Designing a minibinder against an archaeal PUA domain protein

The target is a conserved protein with a predicted RNA-binding PUA domain from Conexivisphaera calida.

Target sequence: MTPLAELDSEGFAVVVTREGMMLVGIPEENIYVPVLTDADAIASIKGQVVVDEGAVRHVVNGANVMRPGIKEYTDFEAGDIVVVKEGMYGKPIAVGVALMPSRELASMSKGAVVRNVHHLRDGAWELLHDEDAKRLISKLVK

Starting binder: QPLPTAEEMKARVRAVLEAQPNIKSVSNMTASAVETDDIVEYTIEYEITKRVYPGEGDLFEPPDPTGVLRTSRIRLRLFIEKPR

Folding the sequences together gives this model.
């Protein structure tokens, strides 16, 4: 349905739903995922991949998650929202969309598995970092 | 109760932004409103300069406690239901 608010800059958007959930998206592609700063929303995502240390650097620069970099994964279907975690502390570093079901990964040696939609230090991350967007919207609709 | 005009909403947005402790300045604000049967869609554009702390929320670098100023151009759209 129609969101409550939308903030955008440089080709990305942060959307606030009428229920108060914050999403990060690519408006041109109609793709939206929960923001990394919403710990409860991130923890509720069932699709997960854990990447190796070498892959972390690429993912936090916007790269898709490639099969060789994945150490662990849960069950997911193509199109599912998937959280990407680094292996040292298990911390979320990106959220994306699965390009294929997880059952295909055992036989894959290369190729992209998760489309990177939102990652640490992206433009949306910088907008949300001090919660200015959330505070602004809450005060405007009162 | 009538909904704000575009100019009134612009003033509200400016006031809320300027009240934020991290925000150094707000400039070049514009506002417009488009009305449908059920909703008024406000579009507010502005430049914002605020203090940010690089590395905050990043596991690989500790936050820089001094912070830096960052300027961004923001477009805010609000979808406000008309009262009945």
């Amino acid at each position: 349905m129609t969101p409550l608010a939308e903030l955008d800059s440089e080709g990305f958007a942060v959307v606030v739903t009428r229920e108060g959930m914050m999403l990060v998206g690519i408006p041109e592609e109609n793709i939206y995922v929960p923001v990394l700063t919403d710990a409860d929303a991130i923890a509720s995502i069932k699709g997960q991949v854990v990447v190796d240390e070498g892959a972390v650097r690429h993912v936090v620069n916007g790269a898709n998650v490639m099969r060789p970099g994945i150490k662990e994964y849960t069950d997911f279907e193509a199109g599912d929202i998937v959280v990407v975690k680094e292996g040292m502390y298990g911390k979320p570093i990106a959220v994306g969309v699965a390009l294929m079901p997880s059952r295909e990964l055992a036989s894959m040696s290369k190729g992209a598995v998760v489309r990177n939609v939102h990652h640490l230090r992206d433009g949306a991350w910088e907008l949300l970092h001090d919660e200015d967007a959330k505070r602004l919207i809450s005060k405007l609709v009162k | 109760q009538p909904l704000p005009t575009a100019e009134e909403m612009k003033a509200r947005v400016r006031a809320v932004l300027e009240a934020q402790p991290n925000i150094k300045s707000v400039s070049n604000m514009t506002a417009s409103a488009v009305e449908t049967d059920d909703i008024v869609e406000y579009t507010i554009e502005y430049e914002i300069t605020k203090r940010v702390y690089p590395g905050e929320g990043d596991l690989f670098e500790p936050p820089d406690p001094t912070g830096v100023l960052r300027t961004s151009r923001i477009r805010l759209r609000l979808f406000i239901e008309k009262p009945r």

All structures and effects on binding here are computed, so treat them as plausible estimates rather than measurements.

1. What does Asp58Ser + Leu76Val do to the starting binder, our first reference, whose loop residue Asp58 has no steady partner and whose strand residue Leu76 rests on target Leu7? Predicted affinity is much lower. Val76 still meets Leu7, but the binder shifts. The shorter, beta-branched side chain may fit poorly, though neither swap is tested alone.

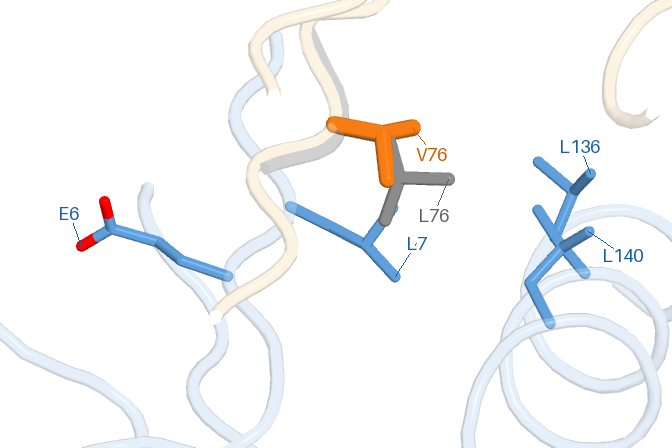
Leu76Val, with the old side chain gray, the new one orange, and target Glu6, Leu7, Leu136 and Leu140 blue. These views use one predicted model apiece and draw its polar contacts as dashes; some don't hold up in repeat predictions, and the text doesn't count them.

2. How does Gln20Asn + Glu61Gly fare, changing two loop residues without steady target contacts? It outperforms in silico and becomes the reference. Asn20 grazes target Asp130, and binder Phe79 gains target Ala5, small changes that do not clearly explain the result.

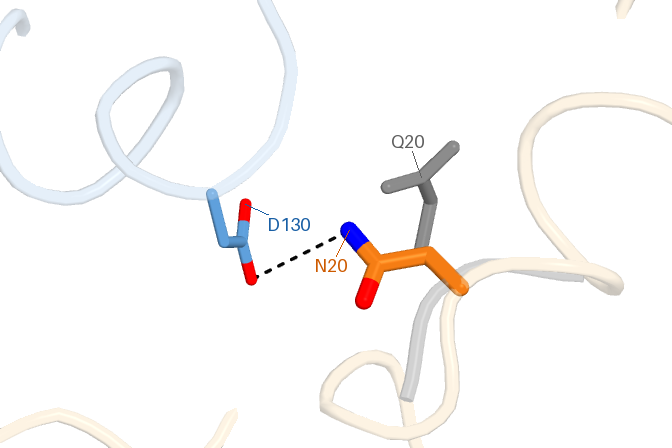
Gln20Asn near target Asp130, with the old binder overlaid on the new pose.

3. What about Asn20Ser + Phe79Gln, where Asn20 grazes target Asp130 and the strand residue Phe79 lies across target Thr2, Pro3, Ala5 and Glu6? This candidate is expected to be a much weaker binder. Ser20 hydrogen-bonds to target Asp132. Gln79 keeps the backbone hydrogen bonds to target Leu4 and Arg18 but loses the ring's packing, which is the likely cost.

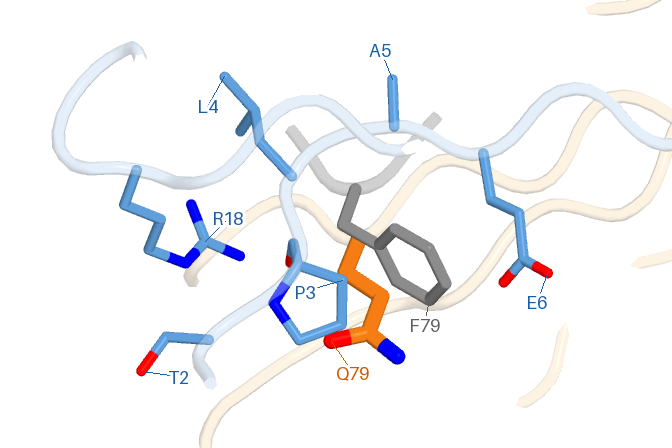
Phe79Gln beside target Thr2 through Glu6 and Arg18.

4. What follows from Met9Phe + Phe79Tyr, which alters a helix contact with target Leu140 and adds a hydroxyl to that same ring? The pair is predicted to be severely damaging. Phe9 still reaches Leu140, but the binder docks differently, with Tyr79 on target Val15. The original site may not accommodate a hydroxyl, or the bulkier Phe9 may force the move.

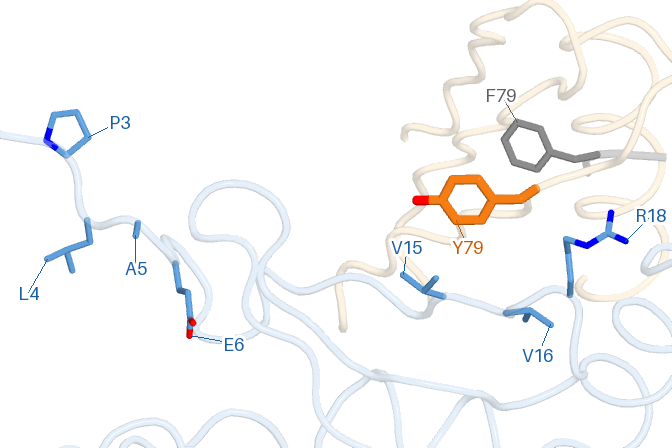
Phe79Tyr with target Pro3 through Glu6, Val15, Val16 and Arg18.

5. How about the strand swaps Val52Asn + Ile74Leu + Phe79Gln, where Val52 brushes target Glu126, Ile74 meets target Leu127 and Phe79 covers the target's N-terminal stretch? The candidate underperforms badly in silico. The binder shifts, Asn52 has no steady partner, Leu74 moves to target Ser9, and Gln79 keeps only its backbone pairing with target Leu4. Suspicion again falls on the missing ring.

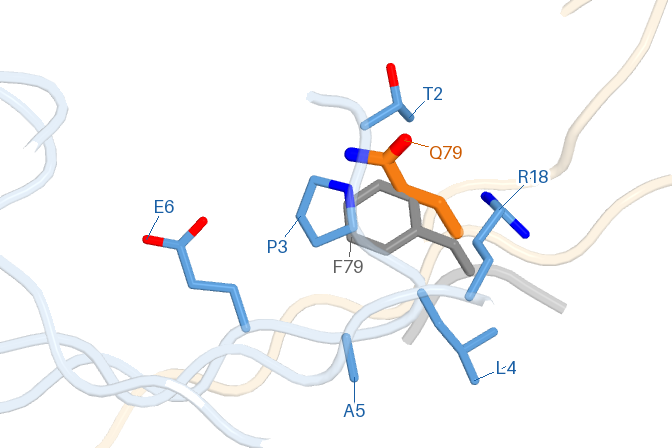
Phe79Gln against target Thr2 through Glu6 and Arg18.

6. What happens with Lys50Val + Leu59Phe, when the strand's Lys50 bonds to target Asp130 and the Leu127 backbone, and the loop's Leu59 touches target Val60? Predicted affinity is lower. Val50 loses those bonds without gaining any packing, while Phe59 moves to target Leu120. Either change could be responsible.

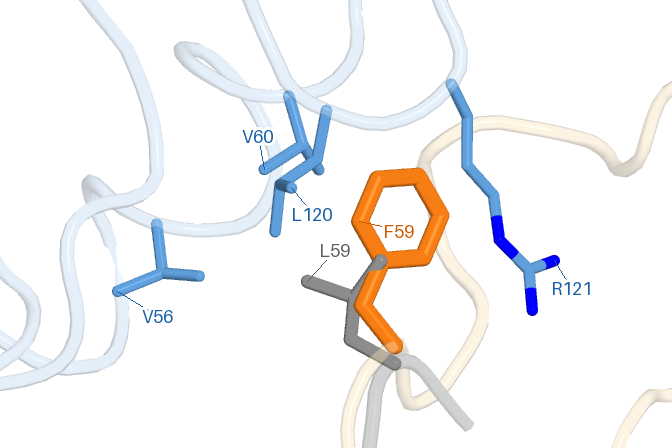
Leu59Phe among target Val56, Val60, Leu120 and Arg121.

7. Where does Ile39Leu + Leu76Phe + Leu78Pro lead, replacing strand residues that touch target Thr2, Leu7 and Leu140, respectively? It is predicted to be tolerated, and the reference stays. Leu39 and Pro78 make only glancing contacts, but Phe76 spans target Leu7, Leu136, Leu140 and Val141. That broader hydrophobic contact may offset proline, which usually suits strands poorly.

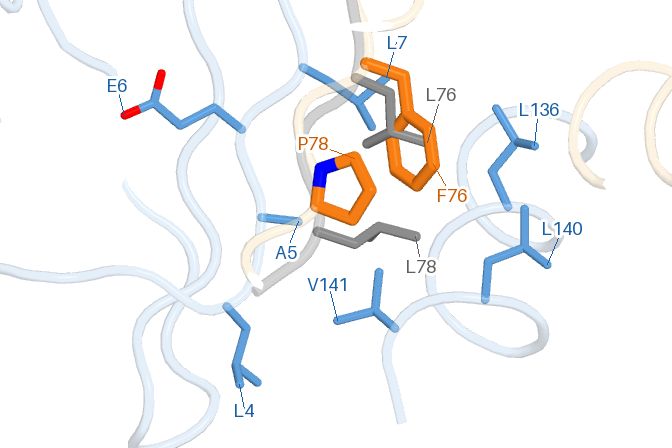
Leu76Phe + Leu78Pro with target Leu4 through Leu7, Leu136, Leu140 and Val141.

8. What comes of Ala19Ser + Ser72Phe + Arg75Lys, given that the helix's Ala19 has no steady partner while, on the strand, Ser72 grazes target Ser9 and Arg75 salt-bridges target Asp8? The set is predicted to be advantageous and becomes the reference. Ser19 stays free, and Lys75 keeps only the backbone pairing with Asp8. Phe72 settles against target Phe12, Gly123, Glu126 and Leu127, so burial of its ring is the likeliest gain, although no candidate isolates it.

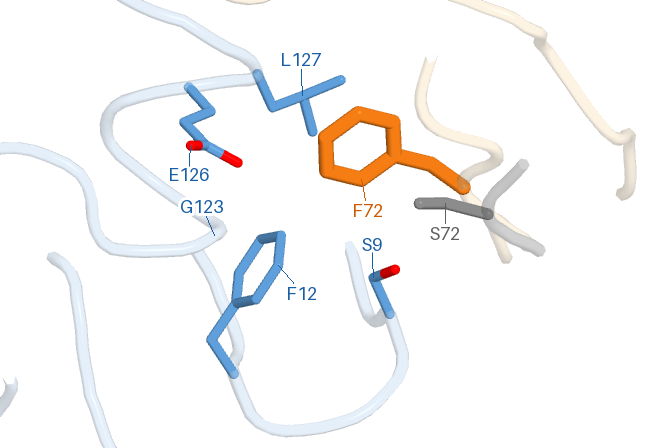
Ser72Phe with target Ser9, Phe12, Gly123, Glu126 and Leu127.

9. How does Val52Ile + Phe60Leu + Arg77Gly compare, when Val52 touches target Glu126, the loop's Phe60 lies on target Glu86, Tyr89 and Lys91, and the strand's Arg77 salt-bridges target Glu6? Predicted affinity hardly moves, and the swaps are not kept. Ile52 holds its contact, Leu60 lets go, and Gly77 retains only backbone pairing with Glu6. The lost side-chain contacts appear dispensable.

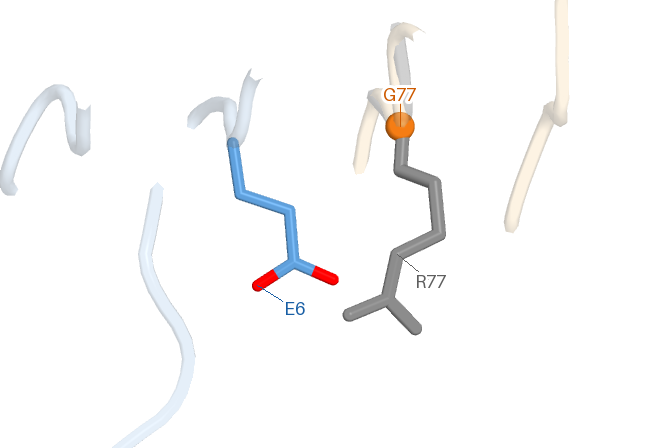
Arg77Gly opposite target Glu6.

10. What about Tyr53Glu + Phe72Asn + Leu78Ser, where the loop's Tyr53 skims target Arg121 and His129, Phe72 sits by target Phe12, and Leu78 meets target Leu140? A far weaker binder is expected. The pose shifts, Glu53 has no steady partner, and Asn72 and Ser78 only brush the surface. Small polar side chains probably cannot replace the hydrophobic packing.

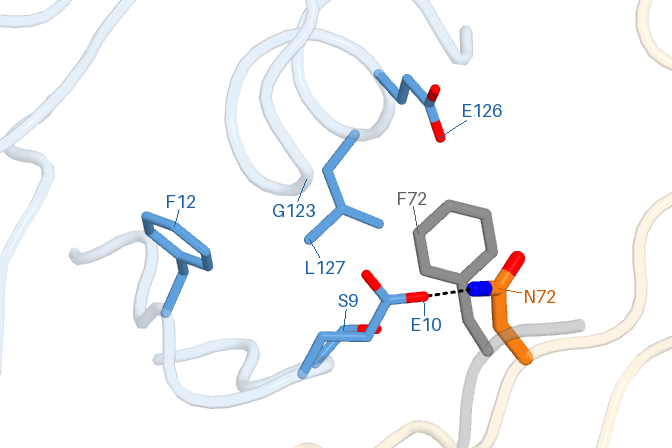
Phe72Asn near target Ser9, Glu10, Phe12, Gly123, Glu126 and Leu127.

11. What does Leu78Met + Phe79Trp do at the contacts with target Leu140 and the target's N-terminal stretch? It roughly ties in silico, leaving the reference in place. Met78 touches target Ile137 as well as Leu140, and Trp79 reproduces phenylalanine's contacts. Position 79 seems to have room for a larger aromatic.

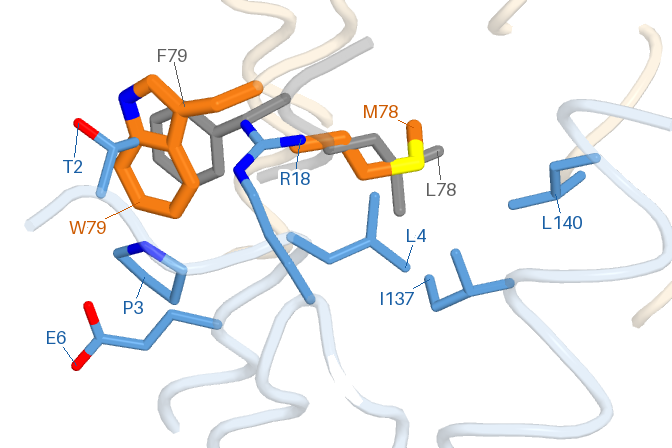
Leu78Met + Phe79Trp with target Thr2, Pro3, Glu6, Ile137 and Leu140.

12. How does Lys50Leu + Ile74Val fare, with Lys50 bonded to target Glu126, Leu127 and Asp130, and Ile74 against target Leu7 and Leu127? The pair is predicted to be tolerated but is not carried forward. Val74 keeps both partners, and Leu50 leans on Glu126. The salt bridge to Asp130 thus looks replaceable, perhaps when packing compensates.

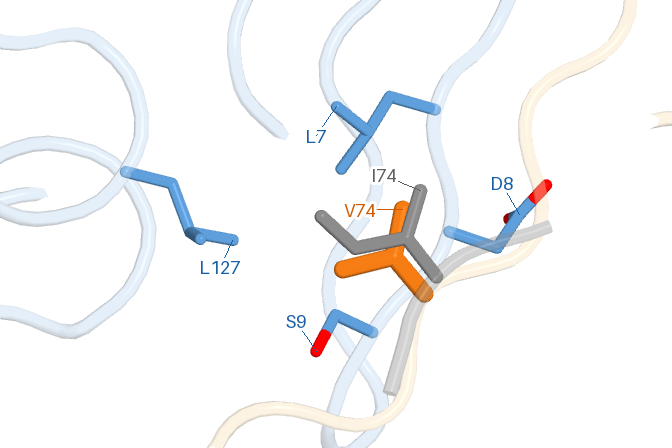
Ile74Val beside target Leu7, Asp8, Ser9 and Leu127.

13. What results from Val16Asp + Phe60Arg, putting charges where the binder's helix meets target Leu136 and Lys139 and its loop meets target Glu86, Tyr89 and Lys91? Predicted affinity is about the same, so the reference stands. Arg60 keeps Tyr89. Asp16 salt-bridges Lys139, which may balance the lost packing and the like charge of nearby target Glu131.

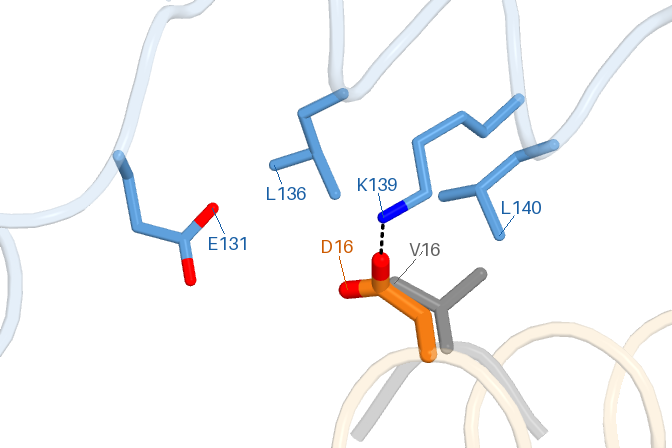
Val16Asp among target Glu131, Leu136, Lys139 and Leu140.

14. And Val16Thr + Lys75Ile + Phe79Val, which changes that same helix contact, the partner of target Asp8 and the ring over the target's N-terminus? This candidate underperforms in silico. Thr16 and Ile75 preserve their contacts, but Val79's side chain reaches only target Thr2. Although its backbone bonds survive, valine is probably too small for this patch.

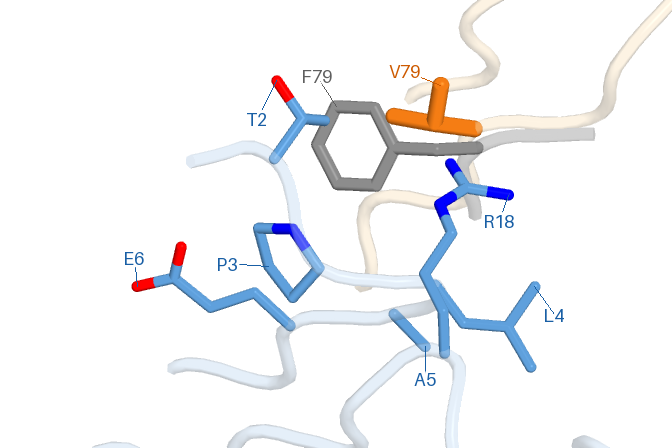
Phe79Val beside target Thr2 through Glu6 and Arg18.

15. What is the effect of Lys75Met + Leu76Ile, where Lys75 pairs with target Asp8 and Leu76 now lightly touches target Glu6, Leu7 and Leu140? It is predicted to be damaging. Those contacts persist, and Met75 adds packing against Asp8, so the contacts do not explain the loss.

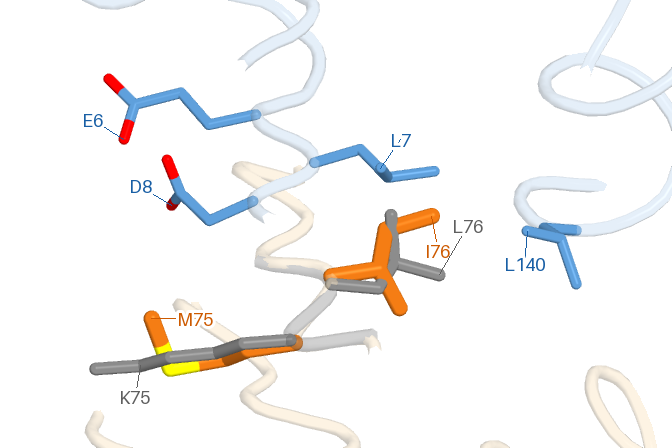
Lys75Met + Leu76Ile with target Glu6, Leu7, Asp8 and Leu140.

16. How does Met9Leu + Lys50Ile + Leu78Ile compare, given that Met9 and Leu78 share target Leu140 and Lys50 bonds to target Glu126, Leu127 and Asp130? It is expected to be a weaker binder. Leu9 and Ile78 keep Leu140, while Ile50 merely skims Glu126 and Leu127. Like valine, beta-branched isoleucine may give up lysine's bonds without supplying leucine's packing.

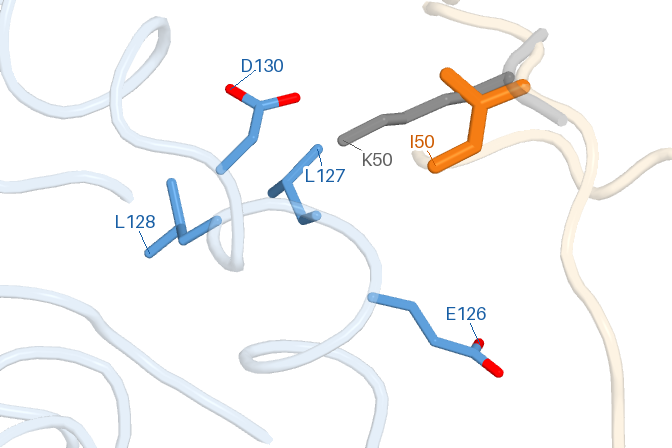
Lys50Ile near target Glu126, Leu127, Leu128 and Asp130.

The best design overall is candidate 8, which carries Ala19Ser + Gln20Asn + Glu61Gly + Ser72Phe + Arg75Lys. Its predicted affinity is much higher than the starting binder's, and its interface is modelled with confidence.

Final binder: QPLPTAEEMKARVRAVLESNPNIKSVSNMTASAVETDDIVEYTIEYEITKRVYPGEGDLFGPPDPTGVLRTFRIKLRLFIEKPR

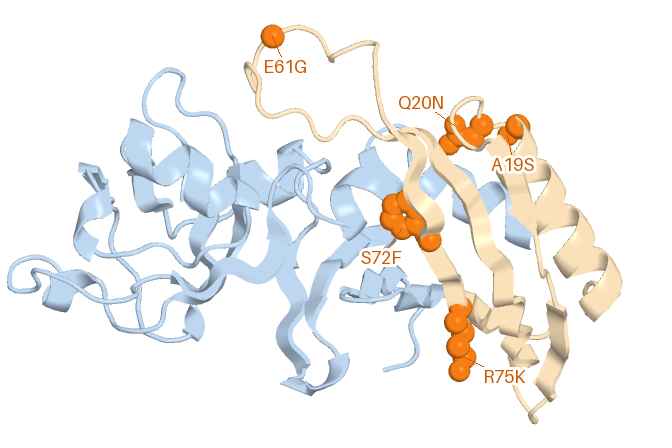
The final complex, with the target pale blue, the binder pale orange and side chains that differ from the start as orange spheres.

The predictions favor a binder strand that pairs its backbone with target Asp8, Glu6 and Leu4 through positions 75, 77 and 79, with an aromatic near each end. These are phenylalanine at 72, against target Phe12 and Leu127, and phenylalanine or tryptophan at 79, over the target's N-terminus. Nonpolar side chains at binder positions 9, 74 and 78 cover target Leu7, Leu127 and Leu140, and position 50 suits lysine or leucine. The side chains at 16, 60 and 77 appear more forgiving.

Because the swaps came in groups, the warnings are inferences. The predictions disfavor glutamine, valine or tyrosine at binder position 79, small polar residues at 72 and 78, and valine or isoleucine at 50 and 76.